Client: The site includes a methionine at the very tip of the target's chain. How does a nanobody hold something like that?

Consultant: By running its CDR3 loop alongside it, backbone to backbone, while other side chains cover a nearby helix. The target is spore germination protein B3 from Pelotomaculum propionicicum. Every structure and binding effect here is computed, not measured.

Client: These are the sequences, each numbered sequentially, with no antibody numbering scheme.

Target: MSIDITRSSTEVEPQYDGDSVWFNVNIDLEGDLLEQQSAENILEREVRKAIEEKIAGEVEEKVGIALEKAQREYGVDVFDFGVAFHQKYPGEWKELKGHWDEVFSNAEVNLTVEAHLRRSGLQGRRTAEK

Starting nanobody: QVQLVETGGGLVQAGGSLRLSCAASGNISSLISMGWYRQAPGKQRELVAAILSSGRTFYADSVQGRFTISRDNAKNAVYLQMNSLTPEDTAVYFCNALMLDPENLNRVNDYWGQGTQVTVSS

Modelled complex:
Amino acid sequence: MSIDITRSSTEVEPQYDGDSVWFNVNIDLEGDLLEQQSAENILEREVRKAIEEKIAGEVEEKVGIALEKAQREYGVDVFDFGVAFHQKYPGEWKELKGHWDEVFSNAEVNLTVEAHLRRSGLQGRRTAEK
Amino acid sequence: QVQLVETGGGLVQAGGSLRLSCAASGNISSLISMGWYRQAPGKQRELVAAILSSGRTFYADSVQGRFTISRDNAKNAVYLQMNSLTPEDTAVYFCNALMLDPENLNRVNDYWGQGTQVTVSS
Repeated sequence: MSIDITRSSTEVEPQYDGDSVWFNVNIDLEGDLLEQQSAENILEREVRKAIEEKIAGEVEEKVGIALEKAQREYGVDVFDFGVAFHQKYPGEWKELKGHWDEVFSNAEVNLTVEAHLRRSGLQGRRTAEK
Repeated sequence: QVQLVETGGGLVQAGGSLRLSCAASGNISSLISMGWYRQAPGKQRELVAAILSSGRTFYADSVQGRFTISRDNAKNAVYLQMNSLTPEDTAVYFCNALMLDPENLNRVNDYWGQGTQVTVSS
């Protein structure tokens, strides 16, 4: 059984209340679940949902490891969260940009990952996306 | 790599009971589901029962109320309690595990046991 990820998107939403900076990061993955034999099996729907959850969990874990390294080991905003902050808070950016890596390293990151898989193979057909 | 070891098959009279066991060895951290399929001679393999990583269970209509699937997380094992058996339940029963490949997230791997024969005599 194969998964073909056809789209990946990430939204970084900065938040600032005058004291604290935090980020809401939403990752959405879309793709196709291939090699299914029947579209009408109730177990196939629940298996697809379980696969979506496992994919989301694995991506969340890997992204979480990368964030921990950037915030705690390197102390550097290698993901350019500062670009998103600058766009949303241009005035406040002027005050924080001089020590942005410290702000980034101390910011909380609320990570949400979702995966959505389409069932392909109705009557054996599938869509090639790439 | 995951290996599935099945036990518990055999010959039983109609109305009797059997309990199948399937133990998984190896790393199952990416487990999506475990379950039982069966194949009678000349027929297609069919789902009997499944248990998802969430603990949610599913049964074929033909076995609902007679069969119970359960999982022992400490032993990485799944069980199928089969009650009120009829000759129509005669088949080879296969343990199955479905796992997301942790090294390649665009692949889901099936693992199958060797199968265990269940024969229900009239």

The starting design is our first reference, and each mutant is compared with the best so far. In CDR3, L105 rests against the target's E58. Is L105F predicted to harm or help the complex?

Consultant: Neither; it is roughly neutral, so the reference stays. F105 lies against the same glutamate and finds no new partner, which suggests that a ring offers nothing here beyond what leucine provides.

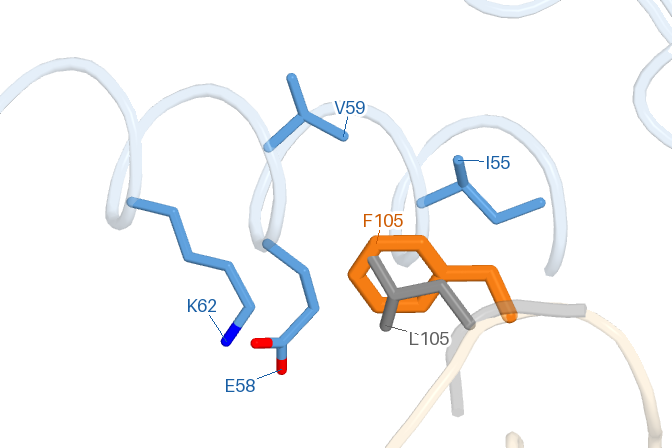
L105F beside the target's I55, E58, V59 and K62, with the old side chain gray, the new one orange and target residues blue. The close-ups each come from a single predicted structure, whose polar contacts are dashed; the text follows the consensus of the predictions, so the two can differ.

Client: L100, also in CDR3, contacts the target's K54 and I55. Is the L100V mutant expected to bind more tightly than the reference?

Consultant: No, less tightly, and the prediction settles on no reliable arrangement. Valine is still hydrophobic, but it is shorter and branches next to the backbone. It may fail to reach I55 and the carbon stem of K54. Leucine stays.

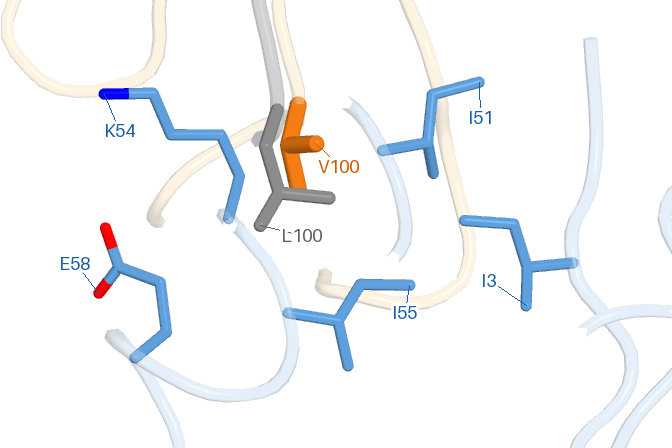
L100V with the target's I3, I51, K54, I55 and E58.

Client: A50 in the binder's CDR2 touches the target's L43. True or false: with A50G, predicted binding falls below the reference's.

Consultant: True, and by a wide margin, with no dependable docking. Glycine removes the methyl group that meets L43 and makes the backbone more flexible. Either could explain the loss, and alanine is kept.

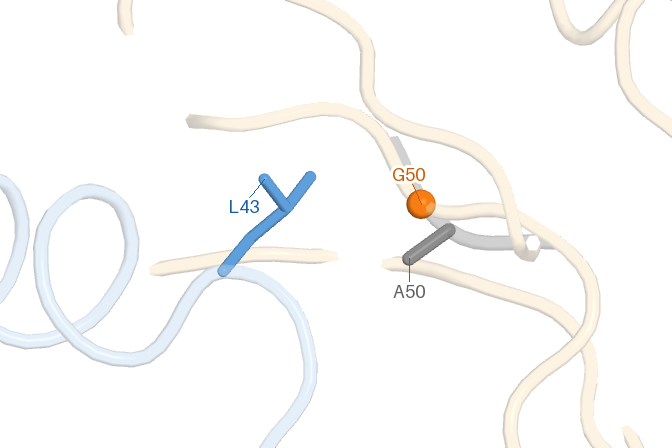
A50G with the target's L43.

Client: F58 in CDR2 lies across the target's L43 and E46. Does F58Q help or harm the modelled complex?

Consultant: It harms it, leaving the binder's placement uncertain, so we keep phenylalanine. Glutamine could in principle hydrogen-bond to a glutamate, but it is probably a poor substitute for a broad nonpolar ring covering L43.

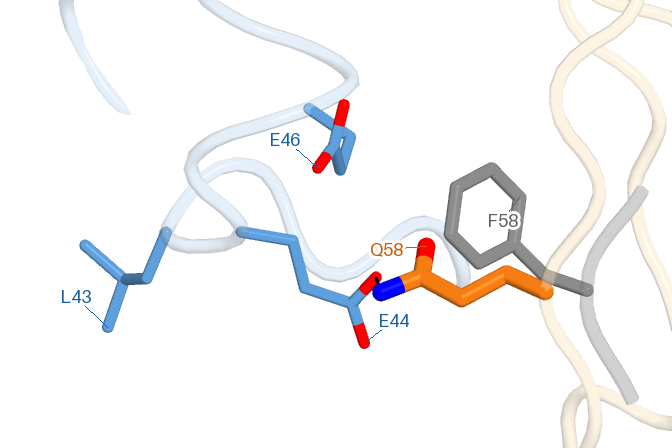
F58Q with the target's L43, E44 and E46.

Client: N106 in CDR3 shares a backbone hydrogen bond with the target's I3. Does N106S tighten predicted binding?

Consultant: No, it is about as tight as before, and the reference is unchanged. S106 makes the same bond. Because that link uses only main-chain atoms, one small polar side chain can presumably stand in for another.

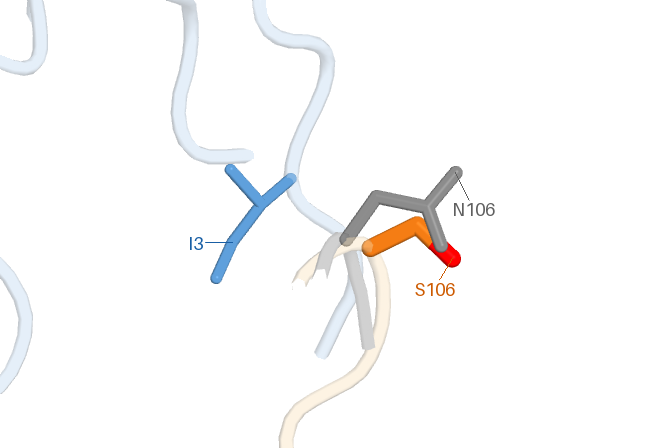
N106S with the target's I3.

Client: D110, near the end of CDR3, has no consistent partner on the target. True or false: D110Y is expected to bind less well than the reference.

Consultant: False; it is predicted to bind better and becomes the new reference. Y110 settles against the target's M1. An aromatic ring suits methionine's flexible, sulfur-containing side chain, so the gain plausibly comes from that added contact. Removing a negative charge near the target's E40 may also contribute.

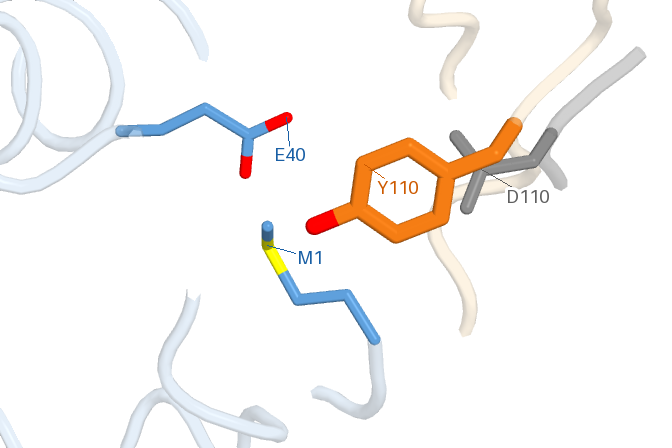
D110Y with the target's M1 and E40.

Client: With Y110 in place, we return to L105, which sits against the target's E58. Is L105M helpful or harmful in the prediction?

Consultant: Neither, so it is not carried forward. M105 keeps the contact with E58, and elsewhere the binder's L98 now meets the target's M1, with no net benefit. Leucine, phenylalanine and methionine all do about equally well at 105, suggesting a spot with room for different hydrophobic shapes.

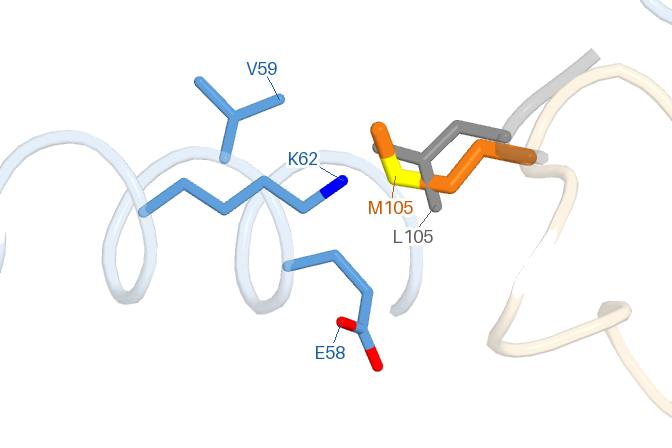
L105M with the target's E58, V59 and K62.

Client: I32 in CDR1 leans on the target's I51. Should we expect I32Y to bind more tightly than the reference?

Consultant: No, the prediction is for weaker binding, and isoleucine stays. The nanobody docks differently, and Y32 has no lasting contact with the target. A long, rigid ring with a polar tip probably does not fit where the compact isoleucine meets the helix.

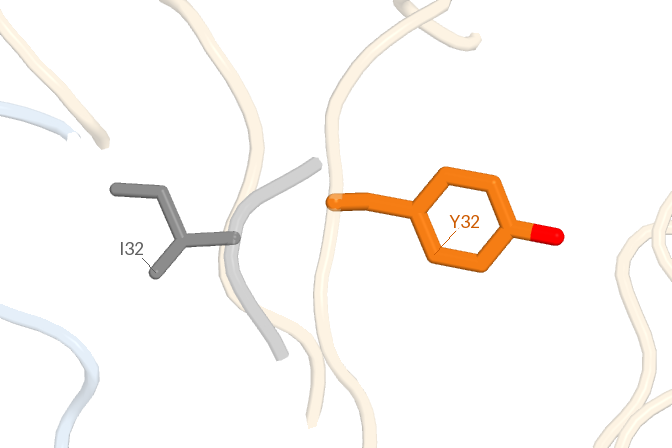
I32Y, with the old binder superimposed on the new pose and no target residue near enough to draw.

Client: V108 in CDR3 forms a backbone hydrogen bond with the target's M1 and nestles among M1, I3 and I51. True or false: V108W weakens predicted binding.

Consultant: True, severely, and no convincing complex emerges. Valine sits where the target's opening strand meets its helix. Tryptophan is likely too bulky for that recess, and forcing it in could also disturb the backbone pairing. The replacement is dropped.

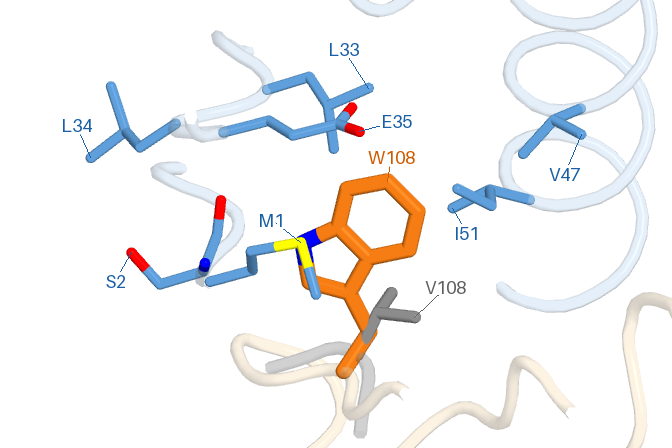
V108W with the target's M1, S2, L33, L34, E35, V47 and I51.

Client: L31 in CDR1 only grazes the target's K54. What does L31Q do to the predicted complex, harm or help?

Consultant: It does harm, so leucine remains. The binder takes up another position, in which Q31 has no stable partner on the target. So faint an original contact does not explain the loss. Perhaps leucine helps shape CDR1 itself.

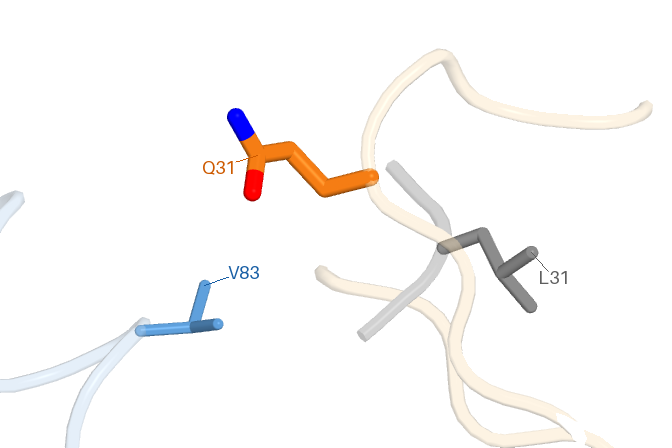
L31Q with the target's V83, the old binder being superimposed on the new pose.

Client: P102 in CDR3 just brushes the target's K62. Is P102L modelled as a tighter binder than the reference?

Consultant: Yes, and the reference becomes P102L/D110Y. L102 lies against the target's E58. Elsewhere, the binder's I32 picks up contact with the target's K54, while the binder's S30 loses its hydrogen bond to E58. Leucine can cover the carbon portion of the glutamate, and removing proline may let the loop settle differently. Together these changes seem to outweigh the lost bond.

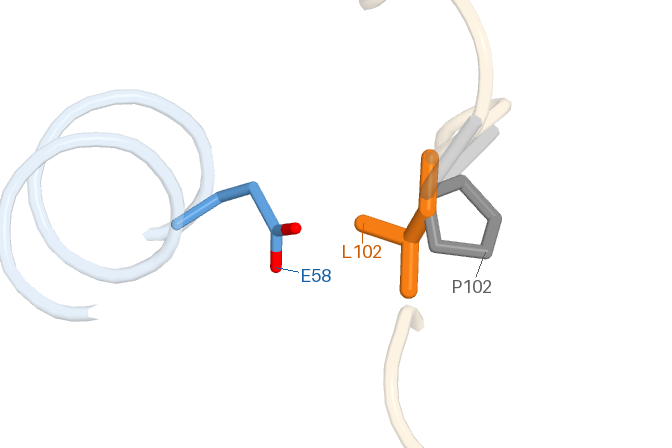
P102L with the target's E58.

Client: That leaves S30 in CDR1 with only a glancing contact with the target's K54. True or false: S30G lowers predicted affinity.

Consultant: False; predicted affinity rises, and S30G joins the reference. G30 still only skims K54, so the contacts do not account for the gain. With the bond to E58 already gone, the serine hydroxyl may be dispensable, and glycine may allow a more comfortable turn in the loop.

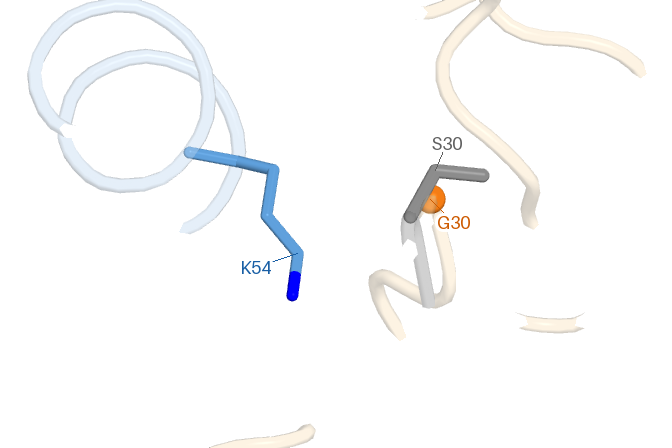
S30G with the target's K54.

Client: In this reference, the binder's L100 still contacts the target's K54 and I55. Is L100E expected to help the complex or harm it?

Consultant: To harm it greatly, with no trustworthy binding arrangement, so leucine stays. A salt bridge with K54 is conceivable, but the charge would also sit beside hydrophobic I55 and near the target's acidic E58. Taken with the valine result, this suggests that the position needs both leucine's reach and its nonpolar character.

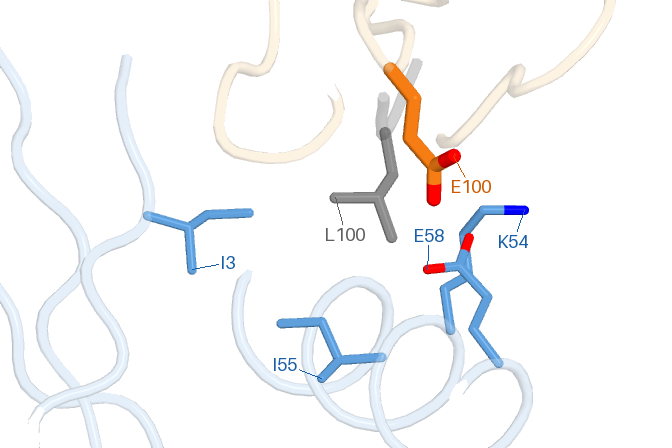
L100E with the target's I3, K54, I55 and E58.

Client: The binder's I32 now touches the target's A50, I51 and K54. Does I32W give tighter predicted binding than the reference?

Consultant: No, far weaker, and the binder has no well-defined place on the target. We keep isoleucine. Both tyrosine and tryptophan lose ground here, which points to a space against the helix that is too shallow for a large ring.

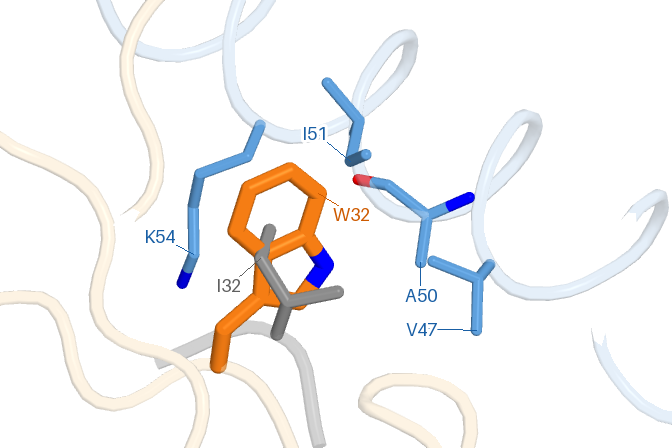
I32W superimposed on the earlier design's pose, with the target's V47, A50, I51 and K54.

Client: The binder's V108 keeps its backbone bond to the target's M1, and its side chain meets M1 and I51. True or false: V108L is predicted to bind less well than the reference.

Consultant: True, so valine stays. L108 preserves the bond and those contacts and also reaches the target's I3, but the binder's framework residue L47 loses touch with the target's E40. The larger side chain may nudge the nanobody out of its best position. Like the tryptophan result, this suggests little spare room, and valine's branching also suits a strand-like backbone.

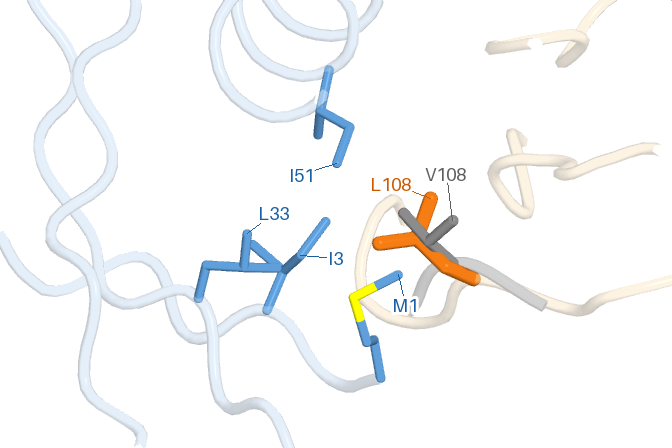
V108L with the target's M1, I3, L33 and I51.

Client: Which design comes out best overall?

Consultant: S30G/P102L/D110Y. It is predicted to bind far better than the starting nanobody, although confidence in the modelled interface is only moderate.

Final nanobody: QVQLVETGGGLVQAGGSLRLSCAASGNISGLISMGWYRQAPGKQRELVAAILSSGRTFYADSVQGRFTISRDNAKNAVYLQMNSLTPEDTAVYFCNALMLDLENLNRVNYYWGQGTQVTVSS

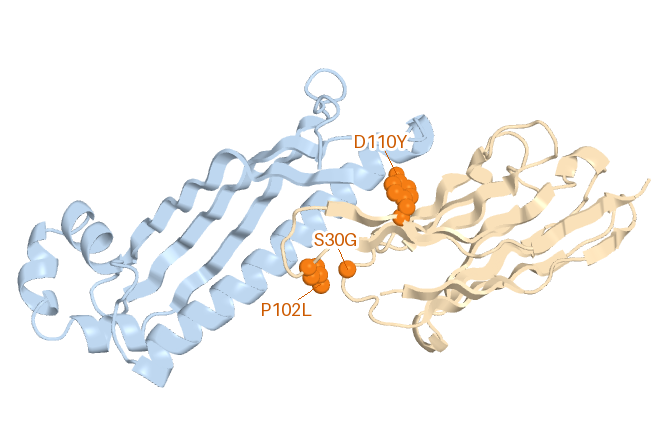
The whole final complex, with the target pale blue, the binder pale orange and the side chains changed from the start as orange spheres.

Client: So what does this target want from a binder?

Consultant: The predictions favor well-fitted nonpolar side chains along its helix and backbone pairing with its opening strand. At one end of the helix, the binder's L47, A50 and F58 cover the target's L43, and both the methyl at 50 and the ring at 58 appear important. The binder's L52 and R56 meet the target's E46, the arginine through a salt bridge, though no mutant tests either. Farther along, the predictions favor compact isoleucine at binder position 32 against the target's A50, I51 and K54, leucine at 100 against K54 and I55, and leucine at 102 against E58, with a backbone hydrogen bond to K62.

On the strand side, binder positions 106 and 108 pair with the target's I3 and M1. Valine is favored at 108, as is tyrosine at 110, which ends up touching the target's M1 and Q37. In CDR1, leucine at 31 and, in this setting, glycine at 30 are preferred for reasons that remain unclear. Position 105 accepts several hydrophobic residues, and 106 takes asparagine or serine.

The predictions argue against large rings at binder position 32, side chains bigger than valine at 108, a shorter or acidic residue at 100, glycine at 50, and glutamine at 31 or 58. Added nonpolar contact looks most promising at the edges of the site, where the binder initially makes little or none.